# Side-chain substitutions in an antibody Fv against a cupin protein

The target is a Cupin type-2 domain-containing protein from Alphaproteobacteria.

Target sequence: MALHHCQSGEVTHLDTIGDAATVTRALARTSSFEAIHLVVRAGHSIPAHHVSGSMTLYCISGHARLEGDVASELRAGDWLFLEPGTPHAVEAMADTSLLLTIMFDDGDERQT

Starting Fv, numbered sequentially along each chain: VH: QITLKESGPTLVKPTQTLTLTCTVSGFSLTSSDVHWIRQPPGKALEWLGVIWKSGNPLYNAAFMSRLTITKDNSKNQVVLTMNNMDPVDTATYYCARSDTSRSIKMYWGQGTLVTVSS VL: DIQMTQSPSSLSASVGDRVTITCKASQDVSKYLAWYQQKPGKAPKLLIYDAKKLHTGVPDRFSGSGYGTDFTFTISSLQPEDIATYFCQQLYIYPFTFGQGTKLEIK

Here is the predicted structure of the unmutated complex.
Amino acid sequence: MALHHCQSGEVTHLDTIGDAATVTRALARTSSFEAIHLVVRAGHSIPAHHVSGSMTLYCISGHARLEGDVASELRAGDWLFLEPGTPHAVEAMADTSLLLTIMFDDGDERQT
Amino acid sequence: QITLKESGPTLVKPTQTLTLTCTVSGFSLTSSDVHWIRQPPGKALEWLGVIWKSGNPLYNAAFMSRLTITKDNSKNQVVLTMNNMDPVDTATYYCARSDTSRSIKMYWGQGTLVTVSS
Amino acid sequence: DIQMTQSPSSLSASVGDRVTITCKASQDVSKYLAWYQQKPGKAPKLLIYDAKKLHTGVPDRFSGSGYGTDFTFTISSLQPEDIATYFCQQLYIYPFTFGQGTKLEIK
């Protein structure tokens, strides 16, 4: 089932990992940023990748390990940011819920 | 001016180890990533691996059992080592710098042909 | 690994013709796609990055479009010096993978 983006001013509650149906979805995508509720189940990972914009990660619940050109762990309440182009992979040590925000640097394809 | 130059043997015998050196100038290895890519004659380019500015490497799974990438930041050198060479490994080997500041672009060396033959 | 599939594998066209080459990714690669020109015995030369941005010094007869999985490279008016092999590359998810190439010849 495809989930819709949030509208301006719409409140969305981001659940902790208590619902087996919770899946990764884009929350909002504008010309200046994209926000994603990222859900990674225990034992799954997101392979090493990068984006050209700055990004932040906030761990809502669970435990994730970031690897690549970065070595960090995130637990509930933990936050970090990555500079543009920083390669990273995400490994879920437990069912993990994260808020991911990507800030577009130069008005990429959203504006053109 | 950014330059990358690959150097090493042009002929290697089957089972031997290949060592190639990428000598860079015009940028620092502490602020850029360097990739190794190869192209067998008449075939597509194959990405072999990267060494990130941090010094951490990542290898293509198809090659990781016999591939090592290292660097020496002070010498401006990145070294590719590939064990147990086989005639199918005959290719032109390139090193390339990725520019990750706002857009992902690669700057390529001229390449060096390595022939694996008895 | 993301597979990049180019079409066609070879192409003959006349000077002045519009030439179109496509590249399809097996997974979403966002905007992170580059197009290269490669002449025999030479390293690939970057033409287009971020799917549609022209690299410095590249003539504006070259252009790119697309997002996600489907990408197109165009030469608006083919010139004699454009004889080469053209490749796409995704630069989103490691390993960074390449298309098989398109050999472009002039009739």

Structures and outcomes alike are computed: a model's assessment of the predicted interface, not an experiment, decides each verdict.

## 1. Light-chain Y to K at position 92

Light-chain Y92, in CDR-L3, rests against target H49 and shares a backbone hydrogen bond with target H50. In the computational screen, changing it to K is predicted to strengthen binding, and this candidate becomes the parent.

K92 gives up the packing on H49 but keeps the backbone bond. Meanwhile, light-chain Y32 gains packing on target H50 and a hydrogen bond to target S52. Exchanging a rigid ring for a flexible side chain may let the neighboring loops settle more comfortably.

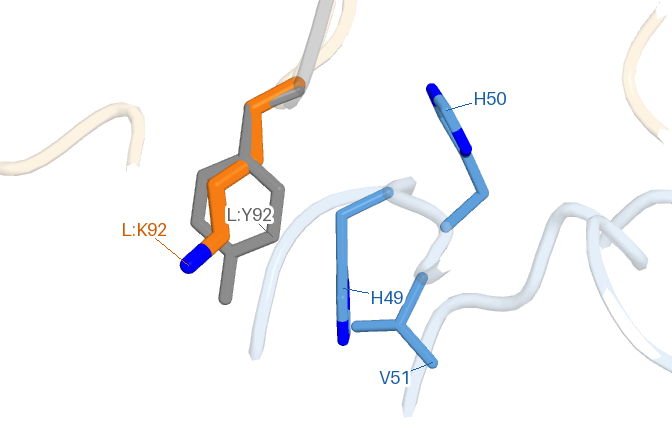
Light-chain Y to K at position 92, with the old side chain in gray, the new one in orange, and target H49, H50 and V51 in blue. These views use one predicted model apiece and draw its polar contacts as dashes; only those that persist from model to model count as bonds in the text.

## 2. Heavy-chain W to K at position 52

Heavy-chain W52, in CDR-H2, lies across target A48, G68, D69 and P87. Placing K in this part of the binding region is predicted to strongly disfavor binding, so the parent is kept.

The model finds no reliable pose, leaving the new contacts unknown. Although lysine could in principle pair with D69, its narrow, charged side chain probably cannot replace a broad ring against these loops.

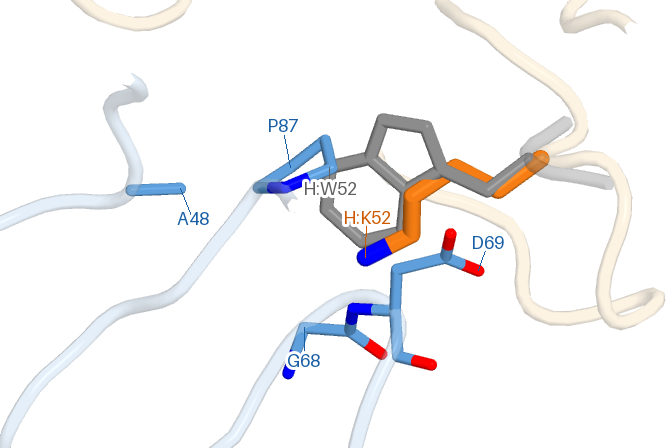
Heavy-chain W to K at position 52, overlaid on the parent's pose beside target A48, G68, D69 and P87.

## 3. Heavy-chain S to G at position 101

Heavy-chain S101, in CDR-H3, only grazes target P84 and G85. Once G is introduced, the Fv is predicted to bind neither more tightly nor more weakly, and the substitution is not carried forward.

G101 brushes the same residues, along with target V51 and S52. All these contacts are marginal, which suggests that the serine hydroxyl contributes little.

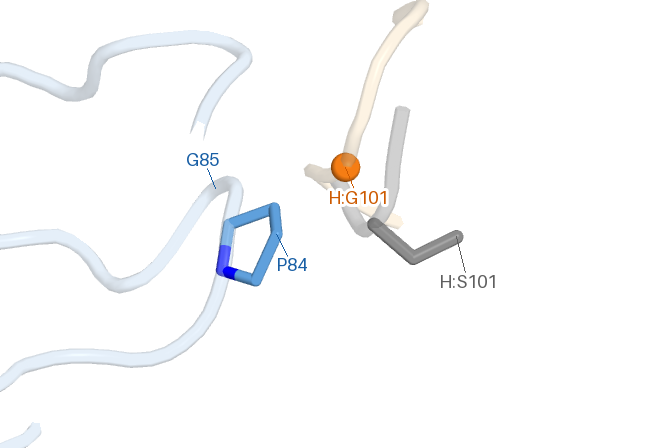
Heavy-chain S to G at position 101, near target P84 and G85.

## 4. Heavy-chain S to I at position 98

Heavy-chain S98, in CDR-H3, has no persistent contact with the target. If I is introduced, the predicted verdict for binding is improvement, and the candidate becomes the parent.

I98 has no persistent contact either, so the contacts do not explain the gain. A branched hydrophobic side chain might support the loop from within the antibody, but this is conjecture.

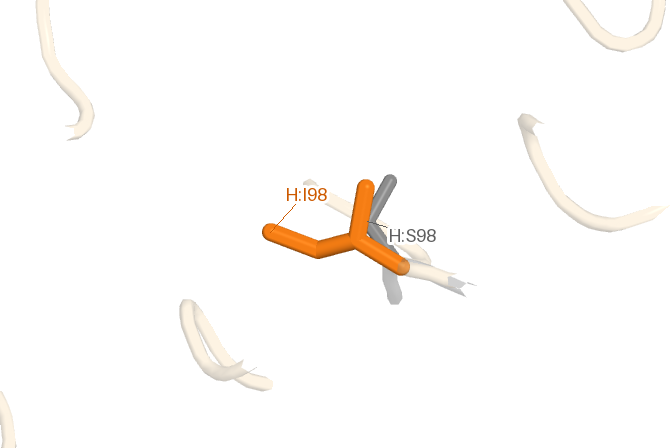
Heavy-chain S to I at position 98, with no target residue close enough to draw.

## 5. Heavy-chain S to G at position 54

Heavy-chain S54, in CDR-H2, sits against target D69 and hydrogen-bonds to it through both backbone and hydroxyl. The computed ranking places the G substitution below the parent, and serine stays.

G54 retains only the backbone bond. Heavy-chain G55 and N56 add hydrogen bonds to D69, but heavy-chain W52, T100 and I104 lose their packing on target A48, G85 and H50, respectively. The hydroxyl, a good partner for a carboxylate, probably holds the loop in a position that suits the wider interface.

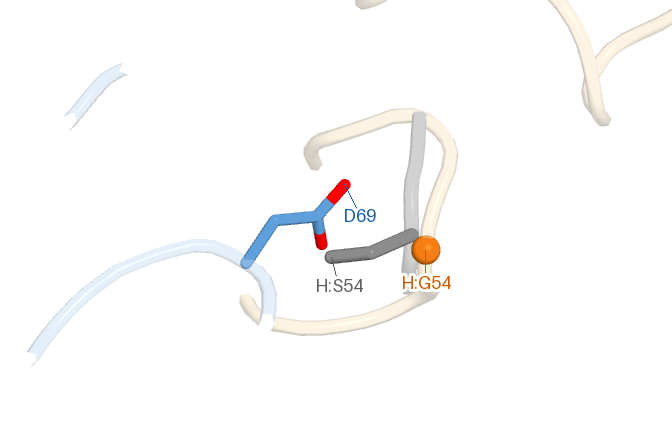
Heavy-chain S to G at position 54, beside target D69.

## 6. Heavy-chain W to F at position 52

The indole of heavy-chain W52 covers target A48, G68, D69 and P87. The screen predicts that replacing it with F strengthens binding, and this candidate is the new parent.

F52 keeps the packing on G68, D69 and P87 while releasing A48, and light-chain framework residue Y67 gains contact with target Q111. Given the result with lysine, a flat aromatic face seems to be what matters, and the smaller ring may let the Fv seat itself better.

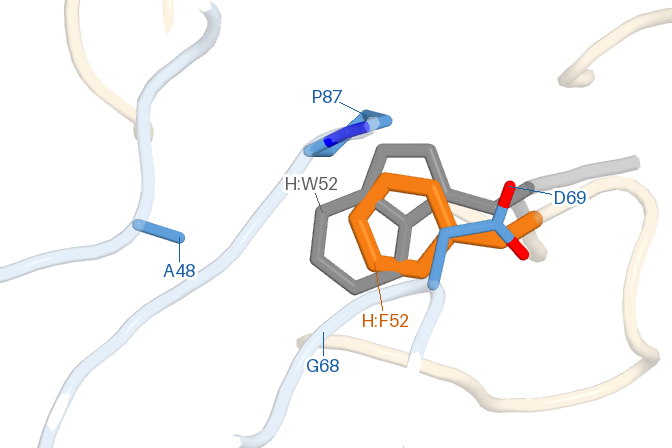
Heavy-chain W to F at position 52, with target A48, G68, D69 and P87.

## 7. Heavy-chain I to Y at position 104

Heavy-chain I104, in CDR-H3, presses against target H50. In the model, Y at this site strongly disfavors binding, and the parent is retained.

Y104 makes no lasting target contact. Heavy-chain K53 gains a salt bridge to target D69, and light-chain Y32 gains hydrogen bonds to target S52, but these do not compensate. The phenol ring is probably too large for the space that isoleucine fills beside H50.

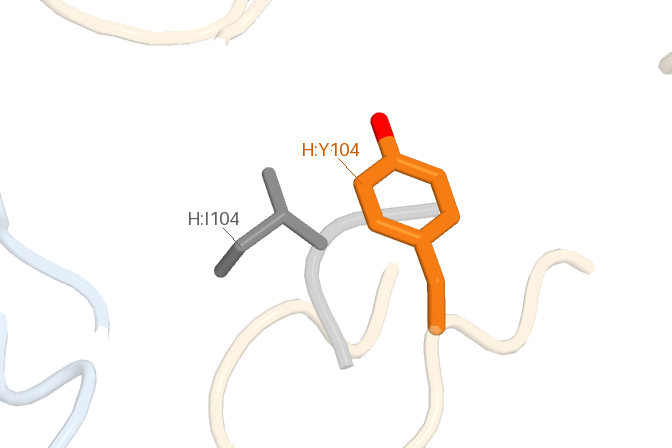
Heavy-chain I to Y at position 104, with the parent overlaid on the new pose and no target residue near enough to draw.

## 8. Light-chain Y to R at position 32

Light-chain Y32, in CDR-L1, leans on target H50. Once R is introduced, the Fv is predicted to become a much weaker binder, and the candidate is set aside.

The Fv adopts a different pose, in which R32 forms salt bridges with target E67 and E91 while lying against the like-charged target R65. The added positive charge may draw the loop toward this acidic patch at the expense of the original fit.

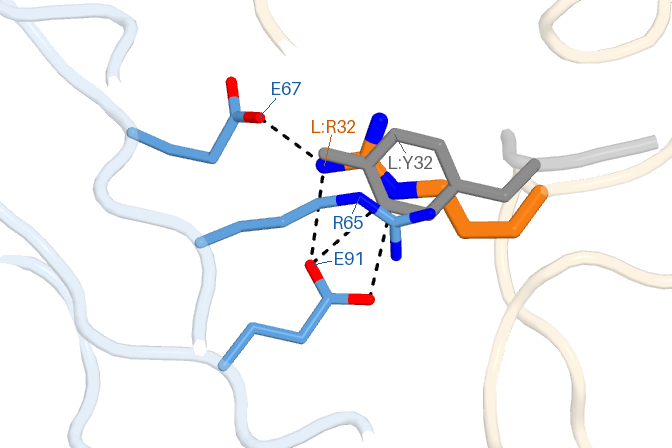
Light-chain Y to R at position 32, with the parent overlaid on the new pose near target R65, E67 and E91.

## 9. Heavy-chain F to S at position 52

Heavy-chain F52 lies against target G68, D69 and P87. If S takes its place, the computed verdict is severe impairment, so phenylalanine stays.

No dependable pose emerges. Serine is presumably too small and polar to cover the patch. With W and F accepted and K and S strongly disfavored, the position appears to need a broad, largely nonpolar surface.

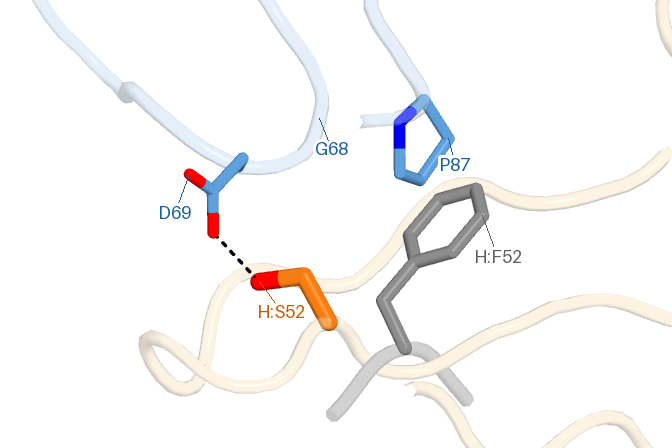
Heavy-chain F to S at position 52, with target G68, D69 and P87.

## 10. Light-chain K to Y at position 92

Light-chain K92 hydrogen-bonds to the backbone of target H50, and this substitution restores the starting tyrosine. Modelling against the target places the candidate far below the parent, and lysine is kept.

Y92 packs against target H49 and H50, but the hydrogen bond is absent. The ring may hinder the loop's approach to the target backbone. Tyrosine does allow a backbone bond in the starting design, however, so that bond alone cannot explain why lysine is preferred in both settings.

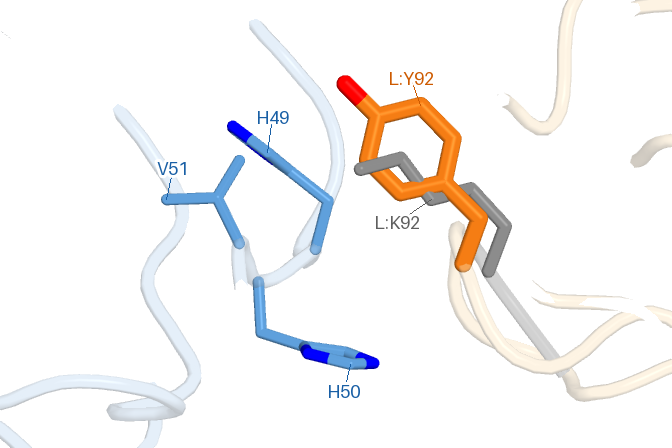
Light-chain K to Y at position 92, with target H49, H50 and V51.

## 11. Light-chain Y to S at position 32

The ring of light-chain Y32 rests on target H50. In the screen, shortening it to S is predicted to leave binding about unchanged, and the parent stands.

S32 makes only glancing contact with H50. The ring's packing evidently adds little, so the penalty for arginine more likely comes from what arginine introduces than from the loss of tyrosine.

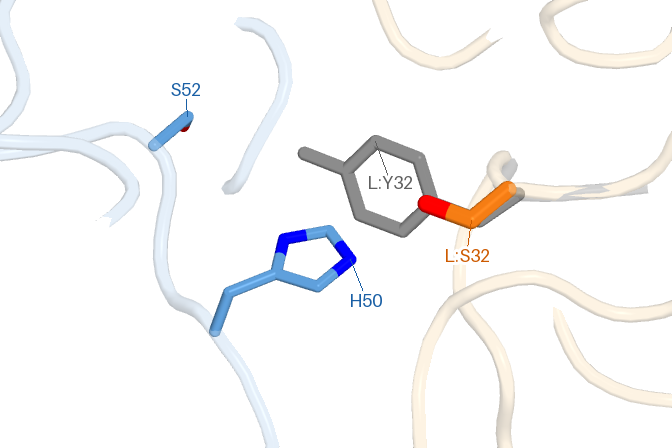
Light-chain Y to S at position 32, near target H50 and S52.

## 12. Light-chain Y to R at position 94

Light-chain Y94, in CDR-L3, nestles against target A48, H49 and P87 and forms a backbone-to-backbone hydrogen bond with A48. Putting R here is predicted to heavily disfavor binding, and the substitution is dropped.

The model cannot place the Fv with confidence. A flexible, charged side chain probably cannot reproduce the ring's fit against alanine, histidine and proline, and that fit may also keep the backbone bond aligned.

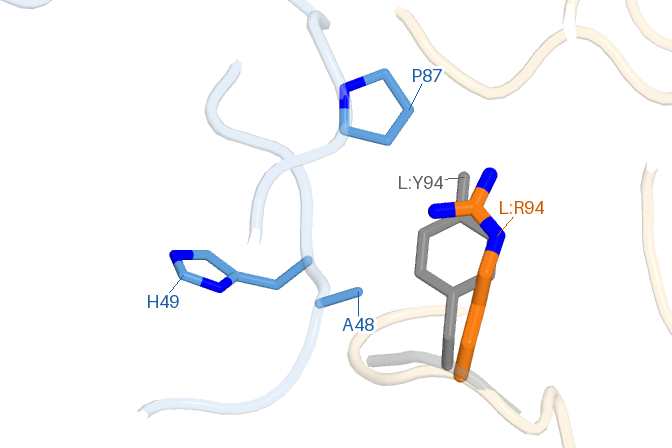
Light-chain Y to R at position 94, overlaid on the parent's pose beside target A48, H49 and P87.

## 13. Light-chain Y to I at position 32

In the parent, light-chain Y32 still contacts target H50. Once I is introduced, the modelled Fv binds about as tightly as before, and tyrosine is retained.

Like serine, I32 only skims H50. Aromatic, small polar and branched nonpolar residues all perform similarly here, suggesting a peripheral position that tolerates varied uncharged side chains.

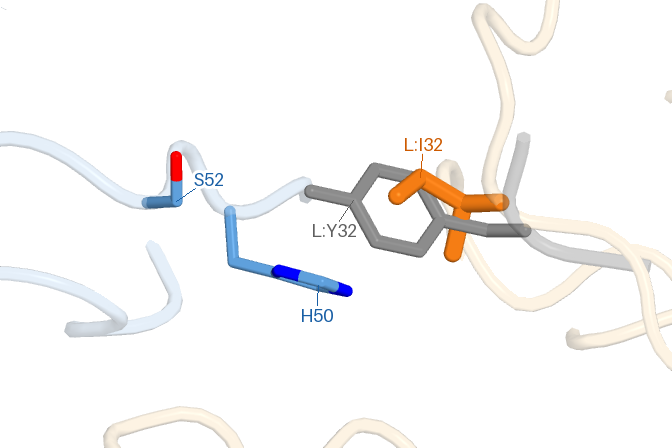
Light-chain Y to I at position 32, near target H50 and S52.

## 14. Heavy-chain K to S at position 53

Heavy-chain K53, in CDR-H2, makes only faint contact with target D69. If S is introduced, the predicted verdict is a large impairment, and the parent is kept.

S53 has no stable target contact, and the pose changes. So slight an original contact does not readily explain the loss. One possibility is that lysine offsets the repulsion between heavy-chain D33 and target D69, since charges interact without close packing.

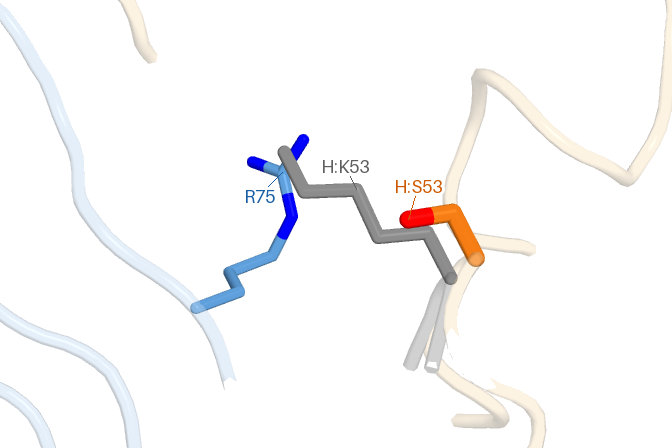
Heavy-chain K to S at position 53, with the parent overlaid on the new pose near target R75.

## 15. Heavy-chain T to P at position 100

Heavy-chain T100, in CDR-H3, fits against target H50 and G85 and hydrogen-bonds to the G85 backbone. The computed ranking puts the P substitution far below the parent, so threonine stays.

P100 still touches H50 but loses both the packing and the bond to G85. A new salt bridge between heavy-chain K53 and target D69 does not make up the difference. Proline cannot donate a hydrogen bond and restricts the backbone, and either property could account for the loss.

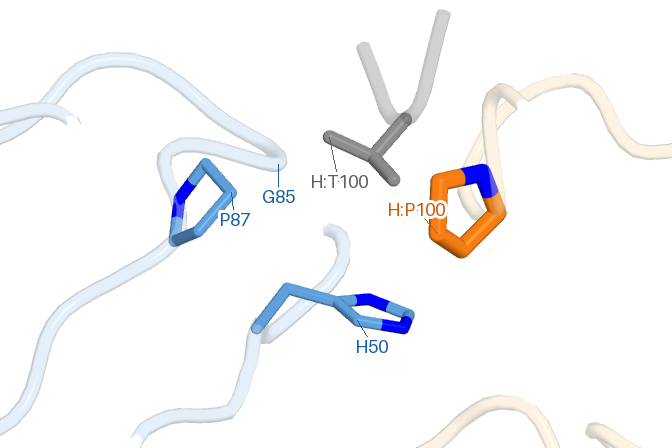
Heavy-chain T to P at position 100, with target H50, G85 and P87.

## The resulting design and the target's preferences

The best design is candidate 6, which combines light-chain Y to K at position 92 with heavy-chain S to I at position 98 and W to F at position 52. It is predicted to bind far better than the starting Fv, and its interface is modelled with confidence.

Final sequence: VH: QITLKESGPTLVKPTQTLTLTCTVSGFSLTSSDVHWIRQPPGKALEWLGVIFKSGNPLYNAAFMSRLTITKDNSKNQVVLTMNNMDPVDTATYYCARIDTSRSIKMYWGQGTLVTVSS VL: DIQMTQSPSSLSASVGDRVTITCKASQDVSKYLAWYQQKPGKAPKLLIYDAKKLHTGVPDRFSGSGYGTDFTFTISSLQPEDIATYFCQQLKIYPFTFGQGTKLEIK

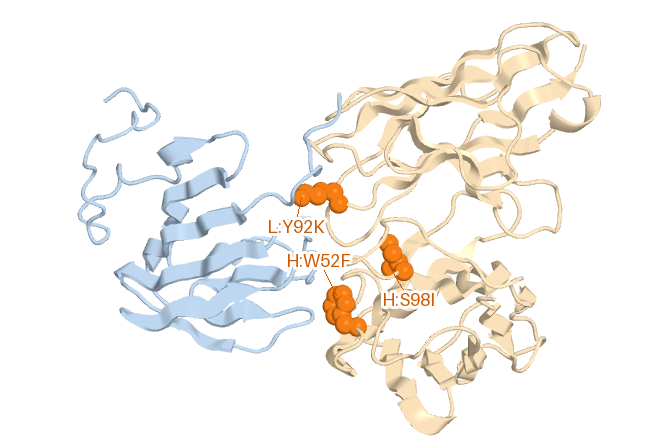
The whole final complex, with the target in pale blue, the binder in pale orange, and side chains that differ from the start as orange spheres.

The predictions favor a binder that grips the target's loops around P47 to H50, G68 and D69, and G85 and P87. Aromatic rings at heavy-chain 52 and light-chain 94 appear to anchor it, both touching target P87, with F preferred over W at the heavy-chain site. Small hydroxyl-bearing residues suit heavy-chain 54 and 100, where they bond to target D69 and the backbone of target G85. Beside target H50, the model prefers aliphatic I at heavy-chain 104 and flexible K at light-chain 92. It also favors I at heavy-chain 98 and K at heavy-chain 53, despite little or no direct contact.

Heavy-chain 101 accepts glycine, and light-chain 32 accepts each uncharged residue tried. The predictions argue against arginine at light-chain 32, tyrosine at light-chain 92 or heavy-chain 104, and removal of the anchoring rings or hydroxyls. In these models, a new salt bridge does not repay the loss of a close fit to the target's loops.